The surface to be covered is a patch formed by two helices of the target and the loops near them, mostly greasy in the middle and dotted with charged and polar groups. The target is a DUF5615 domain-containing protein from Candidatus Dormibacteraeota bacterium, and the binder is a minibinder of 66 residues. Structures and outcomes alike were computed, not measured; they are plausible predictions that no experiment has checked.

Target sequence: MRVLIDEQLSPELARQLQRRGHDVLSVAEAGLRGRDDAAVLTWAAIQQRAVATNNIRDFRPLHAEYLSSGLTHHGIILIASTKFSLRLDALGKVVTALNQLLSSHPRLAGLLGREIFL
Starting binder sequence: QFEEERKELEKHVDRFVEMAAKKGSKKFIKYGITALEAALADDKYFDDALKEKYQKQLEKAKKELQ

In silico complex, binder last:
């Protein structure tokens, strides 16, 4: 499975998952800095990447709009900051959870059209 | 497996472009533009002929948006 790490999440998260052999990019690495959430999701959909984001407020309505419009994204992984620390010095729990998720979904379309909470 | 993945991705790009044309709003035109830009950045699935098609569609969509 391929993942795009949303801009609000640390690029170090992408780097740690890359070290574990996963195909993960940050928004910065993808050249998408400053793009809105809809653009990030659409780009990821065509690049066959799930989007990992802590911006639950904006991405849940985007998921609903895609479904109602007949559009498909390649997955949305919602990360609650109340469950996972996103501080640079405390990424271990979220890295472990993402590593487990990605390891259990090796196929390219592992989360196709799905919205899940990590 | 590669050809199946390419065909599905091609359909996926076409669906974004189709919805931009069908809905016609700036929002859906922007979705179409973004999908075409992502497809043009692809270096795995899309050959030069298909990228030329996408480039023409992108130019048309940008004119519609302004």

On the target, one helix offered Ala38, Ala39, Thr42, Trp43, Ala45, Ile46 and Gln47; another offered Leu62, Glu65, Tyr66 and Ser69. Arg35, Gln48, Leu71, Thr72 and Leu108 lay in loops. The binder met this patch with two helices. From its first, Leu9, His12, Val13 and Phe16 gathered around the target's Ile46, and Met19 touched Leu71. From its second, Ala35 and Ala38 lay against Ile46, Thr34 hydrogen-bonded to Arg35, and two salt bridges formed: Lys27 with Glu65, and Glu37 with Arg35. This design was the first incumbent. Every residue replaced below belongs to the binder.

The first mutant combined Met19 to Gln, Ala35 to Arg and Tyr45 to Phe. It was strongly disfavored by the calculation, so the incumbent stood. Met19 had touched the target's Leu71, Ala35 had sat against Ile46, and Tyr45, in a loop, had only brushed Gln48 and Leu108. The model could not place the mutant reliably, so its new contacts cannot be read. Arginine is long and charged where alanine had met a greasy isoleucine, which may have contributed.

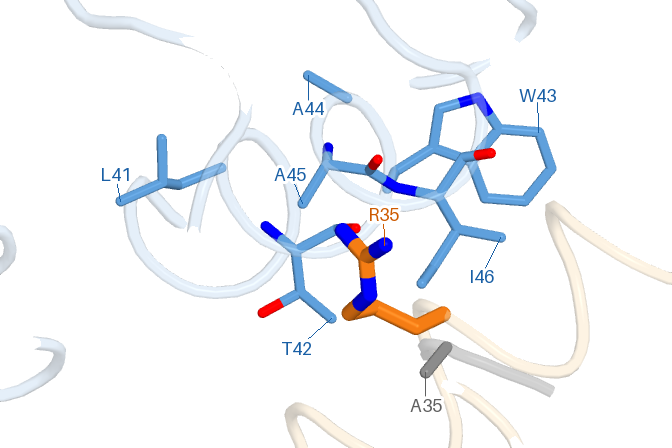
Ala35 to Arg, with the old side chain in gray, the new one in orange and target residues including Thr42, Trp43 and Ile46 in blue, the mutant laid onto the earlier pose. Only one of the repeated predictions is pictured each time, with dashes for its possible hydrogen bonds; the text goes by what most predictions agree on, which may be fewer bonds.

Another mutant carried Glu5 to Gln, Leu9 to Ser and Val13 to Ala, all in helix 1. Its predicted affinity decreased greatly, and the incumbent was kept. Gln5 made a firmer contact with the target's Leu108 than Glu5 had. Leu9, however, had covered Ile46 and Gln48, while Ser9 kept only a hydrogen bond from its backbone to Gln48, and Ala13 merely grazed Ile46. The binder shifted, and His12 lost its contacts with Ala45 and Ile46 and its hydrogen bond to the backbone of Thr72. Phe28, Tyr31 and Ala35 gained contacts elsewhere. The likely cost was greasy cover over Ile46.

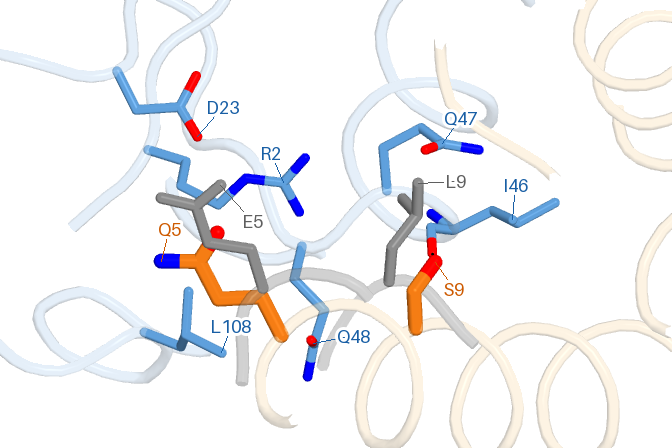
Leu9 to Ser and Glu5 to Gln near the target's Ile46, Gln48 and Leu108, with the old binder laid onto the new pose.

Leu9 to Glu, Phe16 to Ala, Ala38 to Met and Ala41 to Leu were then tried together. This mutant came out far behind in the prediction, leaving the incumbent unchanged. Phe16 had been the broadest greasy contact, spanning the target's Thr42, Ile46, Tyr66 and Leu71; Ala38 had met Trp43 and Ile46 while its backbone hydrogen-bonded to Gln47; Ala41 had touched Trp43. No dependable pose emerged for the mutant. A charge at position 9 and a much smaller side chain at 16 would both be expected to weaken greasy packing, though neither can be blamed alone.

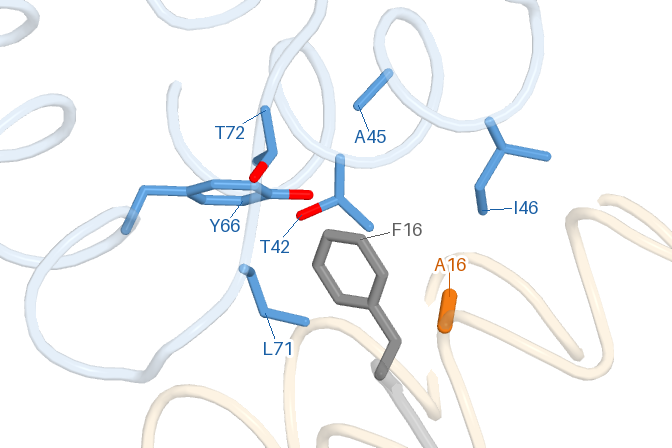
Phe16 to Ala beside the target's Thr42, Ile46, Tyr66 and Leu71.

The next mutant held Phe16 to Tyr, Glu37 to Gln and Ala39 to Gln. The set was computed to be highly unfavorable, and none of it was carried forward. Tyr16 kept the target's Ile46 but lost Thr42, Tyr66 and Leu71. Gln37, having no charge, could not keep the salt bridge with Arg35 and made no lasting contact. Gln39 did gain a hydrogen bond to Gln47. As the binder shifted, Leu9 left Ile46 and Gln48, while Lys27 and Phe28 found Ala38. The lost charge pair and the reduced greasy contact are plausible causes.

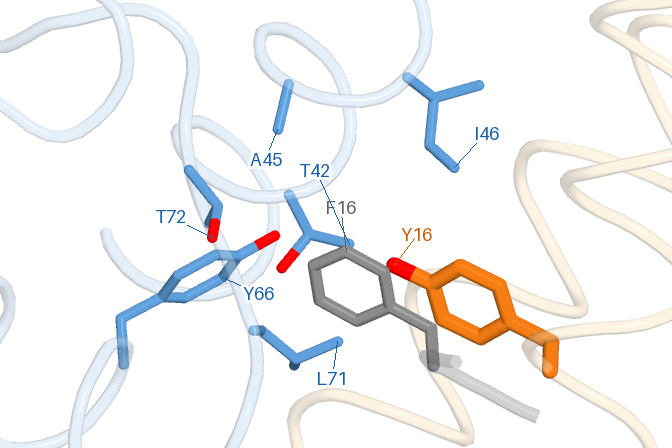
Phe16 to Tyr beside the target's Thr42, Ile46, Tyr66 and Leu71.

His12 to Met, Ala38 to Ile and Ala39 to Tyr formed another mutant. These replacements were expected to reduce affinity by a large margin; the incumbent remained. His12 had touched the target's Ala45, Ile46 and Thr72 and hydrogen-bonded to the backbone of Thr72. Met12 touched Ala45 and His74 instead, and it cannot replace that hydrogen bond. Ile38 still met Trp43 and Ile46, and added Gln47, but the backbone hydrogen bond disappeared. Tyr39 found no stable partner, and Thr34 lost its hydrogen bond to Arg35. Bulkier side chains at 38 and 39 may have disturbed the close fit.

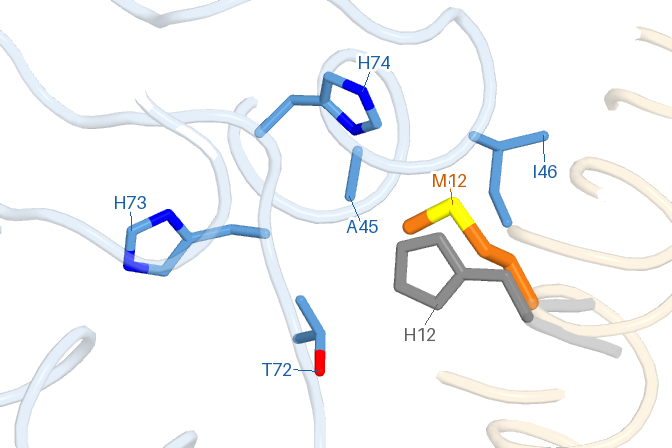
His12 to Met beside the target's Ala45, Ile46, Thr72 and His74.

Glu5 to Ala, Phe28 to Ser, Ala35 to Ser and Glu37 to Pro came together in one mutant. It was heavily disfavored by the calculation, so the earlier design stayed as the incumbent. Phe28 had touched the target's Ser69 and Leu71, and Glu37 had paired with Arg35. The model gave no trustworthy placement. Proline suits the middle of a helix poorly and carries no charge, so Pro37 is a reasonable suspect, but three other replacements accompanied it.

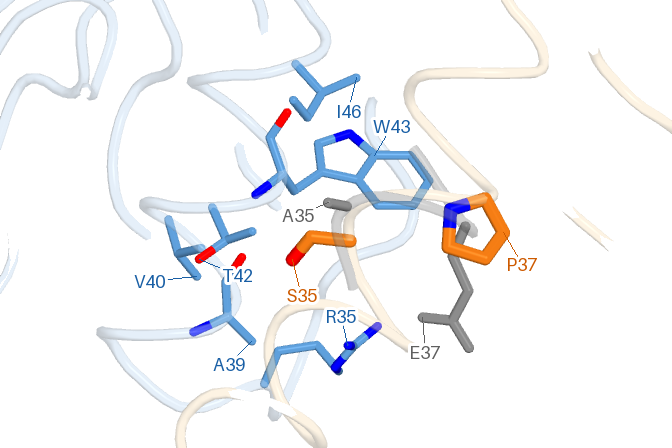
Ala35 to Ser and Glu37 to Pro near the target's Arg35, Trp43 and Ile46, the mutant laid onto the earlier pose.

The following mutant joined Phe16 to Val, Met19 to His, Phe28 to Tyr and Thr34 to Phe. Predicted affinity fell sharply, and the incumbent was retained. Val16 kept only the target's Leu71. His19 gained a hydrogen bond to the backbone of Ser69, and Tyr28 gained one to Ser69 but gave up Leu71. Phe34 touched Ala38, Ala39 and Thr42, yet lost Trp43 and the hydrogen bond to Arg35, which phenylalanine has no polar group to make. The new polar contacts apparently did not compensate.

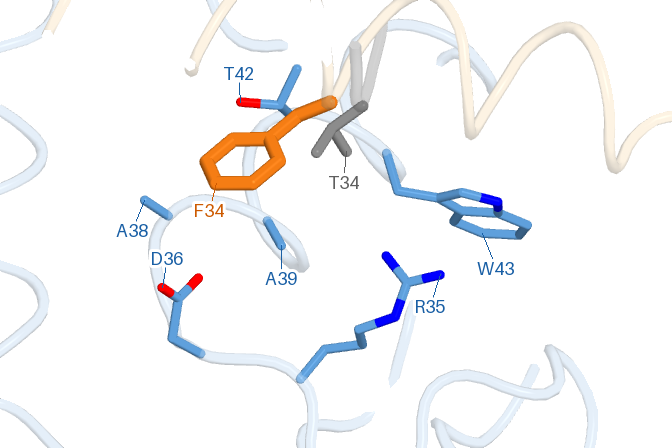
Thr34 to Phe beside the target's Arg35, Ala38, Ala39, Thr42 and Trp43.

Met19 to Gln, Tyr31 to Leu and Ala41 to Glu made up another mutant. It was favored by the calculation and became the new incumbent, so Gln19, Leu31 and Glu41 were carried forward. Gln19 still touched the target's Leu71. Tyr31 had reached Ala38, Glu65 and Tyr66 and hydrogen-bonded to Glu65; Leu31 kept only Ala38. Glu41 replaced Ala41's contact with Trp43 by a hydrogen bond. His12 lost its firm contacts. With more contacts lost than gained, the list does not account for the improvement, although the polar link to Trp43 may have helped.

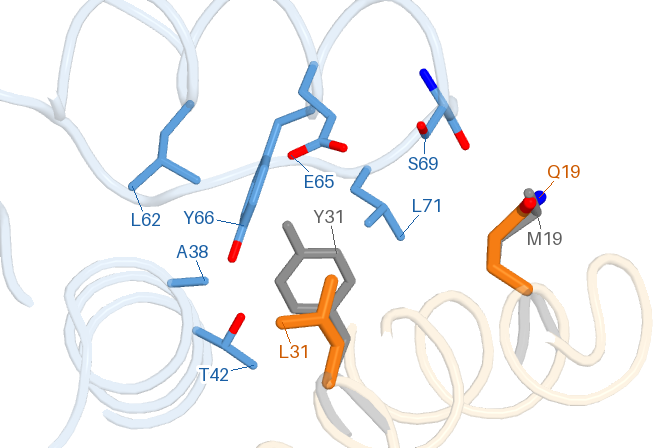
Tyr31 to Leu and Met19 to Gln near the target's Ala38, Glu65, Tyr66 and Leu71.

On this new background came Leu9 to Asn, Arg15 to Lys, Lys27 to Met and Thr34 to Gln. The mutant was computed to be strongly unfavorable, and the incumbent held. Arg15 had touched the target's Gly70, Lys27 had paired with Glu65, and Thr34 had hydrogen-bonded to Arg35 while touching Ala39, Thr42 and Trp43. The mutant's pose was too uncertain to interpret. Uncharged methionine cannot form the salt bridge with Glu65, and asparagine is a polar stand-in for Leu9; either may have mattered.

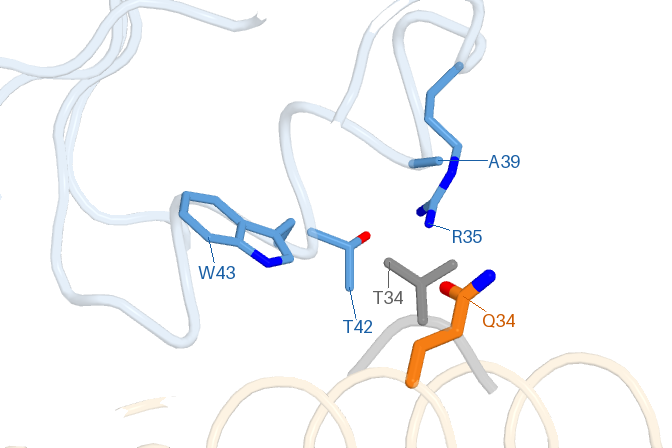
Thr34 to Gln beside the target's Arg35, Ala39, Thr42 and Trp43.

A further mutant contained Arg15 to Tyr, Ala35 to Ser and Glu37 to Arg. It fell far behind in the prediction and changed nothing in the incumbent. Tyr15 hydrogen-bonded to the target's Ser69 and touched Leu71, and His12 gained Ile46 and Tyr66. Ser35 only skimmed Thr42 and Ile46. Arg37 hydrogen-bonded to the backbones of Ala30 and Gly31, but its positive charge now sat near that of Arg35, a likely source of repulsion. Phe16 also lost Ile46, and Lys27 lost its salt bridge with Glu65.

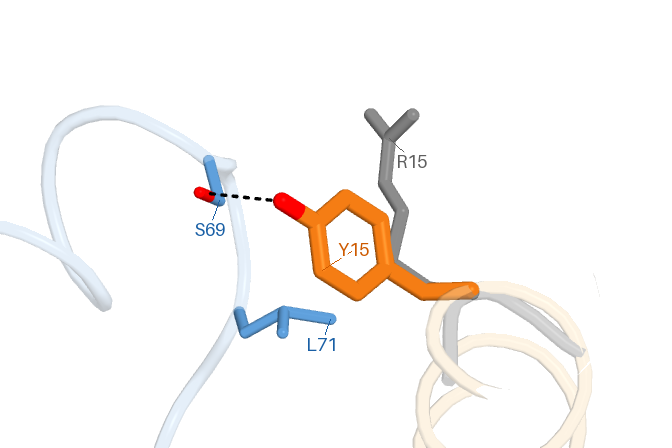
Arg15 to Tyr near the target's Ser69 and Leu71, with the old binder laid onto the new pose.

Val13 to Ile, Leu31 to Phe, Glu41 to Phe and Asp42 to Asn were tested together. They were expected to reduce affinity substantially, and the incumbent was left as it was. Ile13 still met the target's Ile46, Phe31 still met Ala38, and Asn42 still lightly touched Gln47. Phe41 lay against Trp43 but, lacking a polar group, lost Glu41's hydrogen bond. That one loss seems small beside the size of the drop, which the contacts leave largely unexplained.

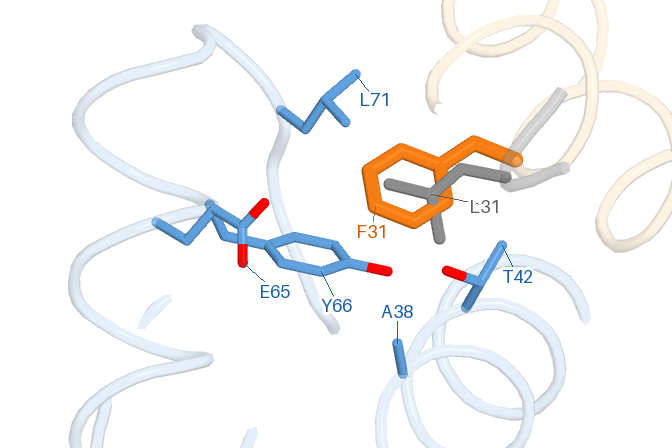
Leu31 to Phe near the target's Ala38, Thr42, Tyr66 and Leu71.

The mutant after that brought together Leu31 to Phe, Thr34 to Tyr, Ala39 to Phe and Glu41 to Leu. The calculation disfavored it by a wide margin, so the incumbent stayed. Phe31 exchanged the target's Ala38 for Tyr66 and Leu71. Tyr34 hydrogen-bonded to Asp36 instead of Arg35 and lost Trp43. Phe39 did no more than Ala39 had, lightly touching Ile46, and Leu41 scarcely reached Trp43. Larger greasy groups thus gained some surface, but apparently at the expense of polar links to Arg35 and Trp43.

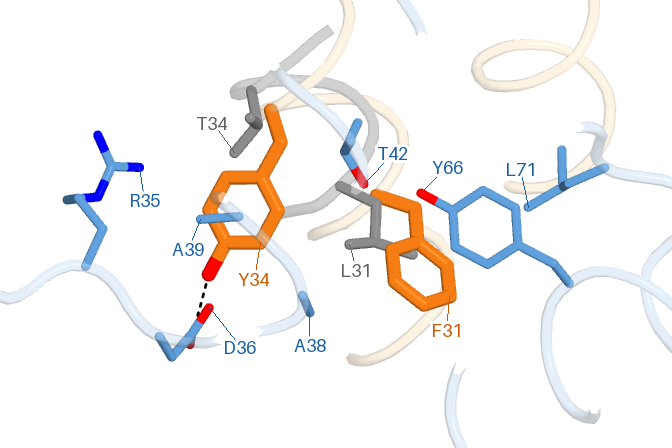
Thr34 to Tyr and Leu31 to Phe near the target's Arg35, Asp36, Ala38 and Tyr66.

Leu9 to Asp, Leu31 to Gln, Ala35 to Ser and Ala38 to Leu formed the next combination. Predicted affinity decreased markedly, and no replacement was kept. In the incumbent, all four positions lay against the target: Leu9 on Ile46 and Gln48, Leu31 on Ala38, Ala35 on Ile46, and Ala38 on Trp43 and Ile46. The mutant could not be positioned with confidence. Three polar groups had replaced apolar ones, which would be expected to weaken a greasy contact.

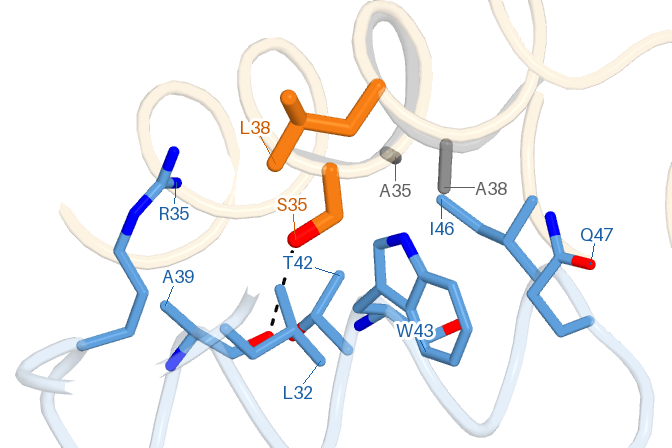
Ala35 to Ser and Ala38 to Leu near the target's Trp43, Ile46 and Gln47.

Glu8 to Arg, His12 to Asp, Arg15 to Lys and Lys27 to Arg were then combined. This mutant came out ahead in the prediction and became the incumbent, with all four replacements carried forward. Glu8 had made no lasting contact, whereas Arg8 lay against the target's Leu112. Asp12 still lightly touched Ile46 and Thr72. Lys15 met Leu71 rather than Gly70, and Arg27 preserved the salt bridge with Glu65. Glu5 firmed its contact with Leu108, and Tyr45 hydrogen-bonded to Gln48. Keeping positive charge at 15 and 27 while adding reach at 8 probably suited this edge, though the four were not separated.

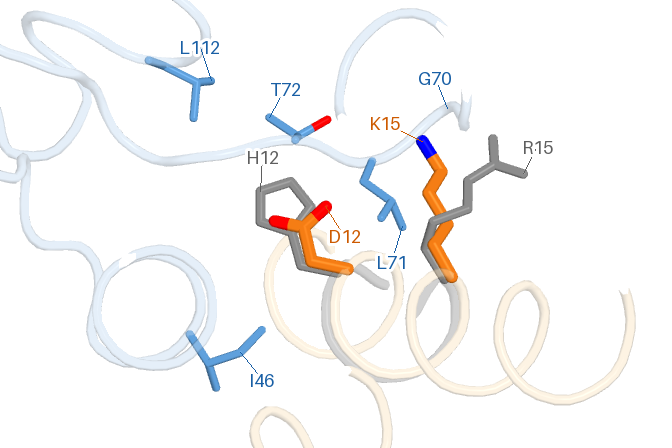
Arg15 to Lys and His12 to Asp near the target's Ile46, Gly70, Leu71 and Thr72.

The next mutant used Glu5 to Asp, Glu37 to Val and Ala39 to Ser. It was computed to be very unfavorable, and the incumbent was unaffected. Asp5, one carbon shorter than Glu5, lost the target's Leu108. Val37 could not pair with Arg35. Ser39 gained a hydrogen bond to Trp43, but the binder shifted: Leu9 left Ile46, Phe16 left Leu71, and Gln19 lost its hydrogen bond to the backbone of Ser69. Lys23, Arg27 and Phe28 picked up contacts. The missing negative charge at 37 is a plausible contributor.

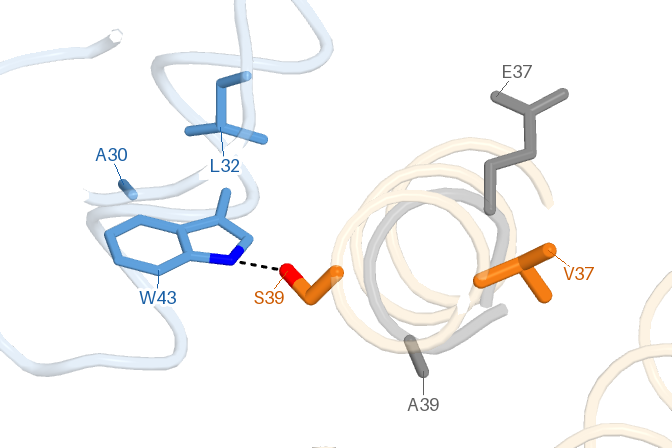
Ala39 to Ser and Glu37 to Val near the target's Ala30, Leu32 and Trp43, with the old binder laid onto the new pose.

Lys15 to Gln, Ala38 to Lys and Glu41 to Trp made another mutant. The calculation strongly disfavored it, and the incumbent continued. Gln15 only skimmed the target's Gly70, Leu71 and Thr72. Lys38 touched Trp43, Ile46 and Gln47, but the backbone hydrogen bond to Gln47 was gone. Trp41 made no stable contact, so the link to Trp43 vanished. Val13 also left Ile46. Arg8 and Asp12 both reached His74, evidently without making up the loss. A long, charged side chain probably fits poorly at 38.

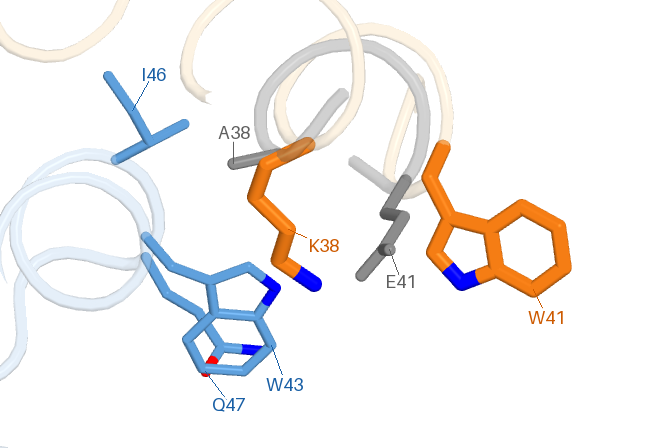
Ala38 to Lys and Glu41 to Trp near the target's Trp43, Ile46 and Gln47.

Lys15 to Ser, Ala35 to Tyr, Ala38 to Asn and Tyr45 to Phe came next. The mutant was expected to have much reduced affinity, and the incumbent was kept. Its pose was not reliable enough to show what replaced the old contacts. Those had included Lys15 on the target's Leu71, Ala35 on Ile46, and Tyr45 hydrogen-bonded to Gln48. Tyrosine is far bulkier than the alanine it replaced at 35, so crowding is a reasonable guess.

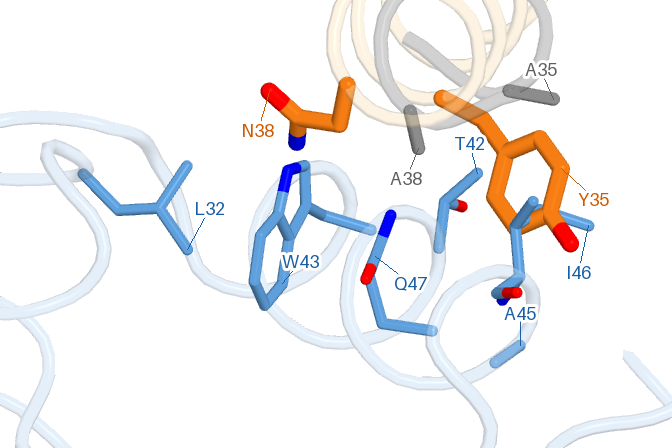
Ala35 to Tyr and Ala38 to Asn near the target's Thr42, Trp43, Ile46 and Gln47, the mutant laid onto the earlier pose.

Another mutant had Arg8 to Gln, Asp12 to Asn, Lys15 to Asp and Glu41 to Tyr. It came out behind in the prediction, clearly but not by a large margin, and the incumbent stood. Gln8 lost the target's Leu112. Asn12 gained Ile46 and a hydrogen bond to the backbone of Thr72, while Asp15 only grazed Gly70 and Leu71. Tyr41 touched Trp43 without the former hydrogen bond. The shorter side chains at 8 and 15 may have given up useful reach.

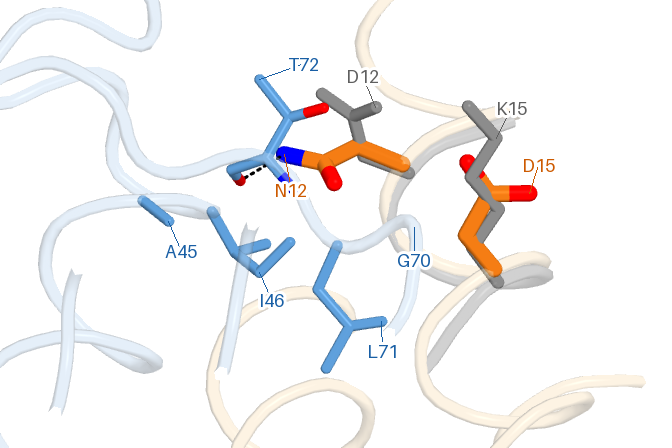
Asp12 to Asn and Lys15 to Asp near the target's Ile46, Gly70, Leu71 and Thr72.

Glu5 to Met, Lys15 to Gln, Ala39 to Gly and Lys44 to Pro formed one more mutant. It was heavily disfavored by the calculation, and the incumbent did not change. Met5 touched the target's Gln48 and Leu108, and its backbone hydrogen-bonded to Gln48. Gln15 made only glancing contact, Gly39 made none that lasted, and position 44 was free of the target before and after. The binder shifted, taking Leu9 and Val13 off Ile46 and Phe16 off Thr42. Glycine loosens helices, which may have contributed to the shift.

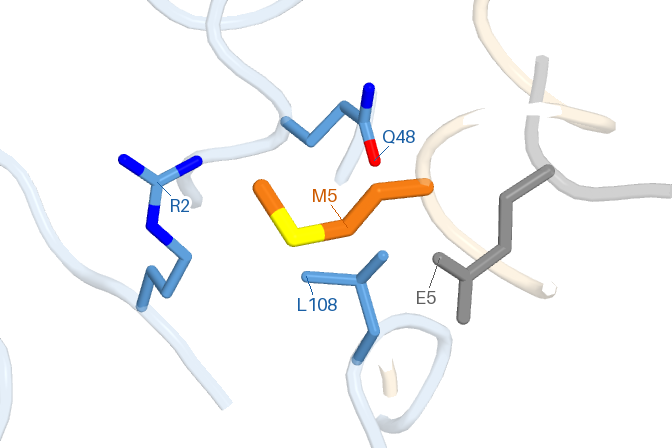
Glu5 to Met near the target's Arg2, Gln48 and Leu108.

The overall best was therefore the incumbent carrying seven replacements: Glu8 to Arg, His12 to Asp, Arg15 to Lys, Met19 to Gln, Lys27 to Arg, Tyr31 to Leu and Ala41 to Glu. It is predicted to bind better than the starting design, and its modelled interface is confident.

Final binder sequence: QFEEERKRLEKDVDKFVEQAAKKGSKRFIKLGITALEAALEDDKYFDDALKEKYQKQLEKAKKELQ

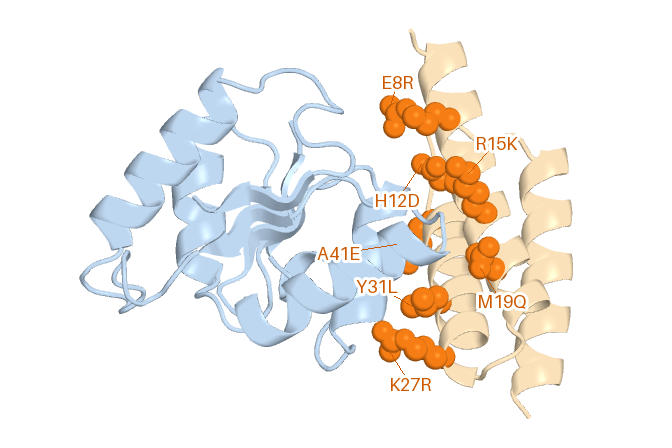
The whole final complex, with the target in pale blue, the binder in pale orange and the side chains that differ from the start as orange spheres.

What this target wants, according to the predictions, is a greasy core around its Ile46, framed by well-placed polar and charged contacts. Leu9 and Phe16 carry much of that core. Every polar replacement tried at 9 and every one at 16, whether smaller or merely more polar, sat in a strongly disfavored mutant, so the predictions favor a large apolar side chain at 9 and phenylalanine at 16. Val13 supports them, though its own contribution was never isolated. On the second helix, Ala35 and Ala38 favor staying small and apolar: larger or polar substitutes always appeared in losing company. Thr34 does best left as the small polar residue that reaches Arg35.

At the edges, charge matters. Glu37 suits the target's Arg35, and neutral or positive substitutes there all accompanied large losses. A positive residue at 27 suits Glu65, with arginine in the best design. Glu41, hydrogen-bonded to Trp43, is favored over the greasy or aromatic groups tried. Arg8 and Lys15 offer reach toward Leu112 and Leu71, while Gln19 and Leu31 are well tolerated. The predictions advise against polar groups over Ile46, bulk at 35 or 38, and positive charge beside Arg35. Because replacements were always made in groups, these remain patterns rather than proofs for any single position.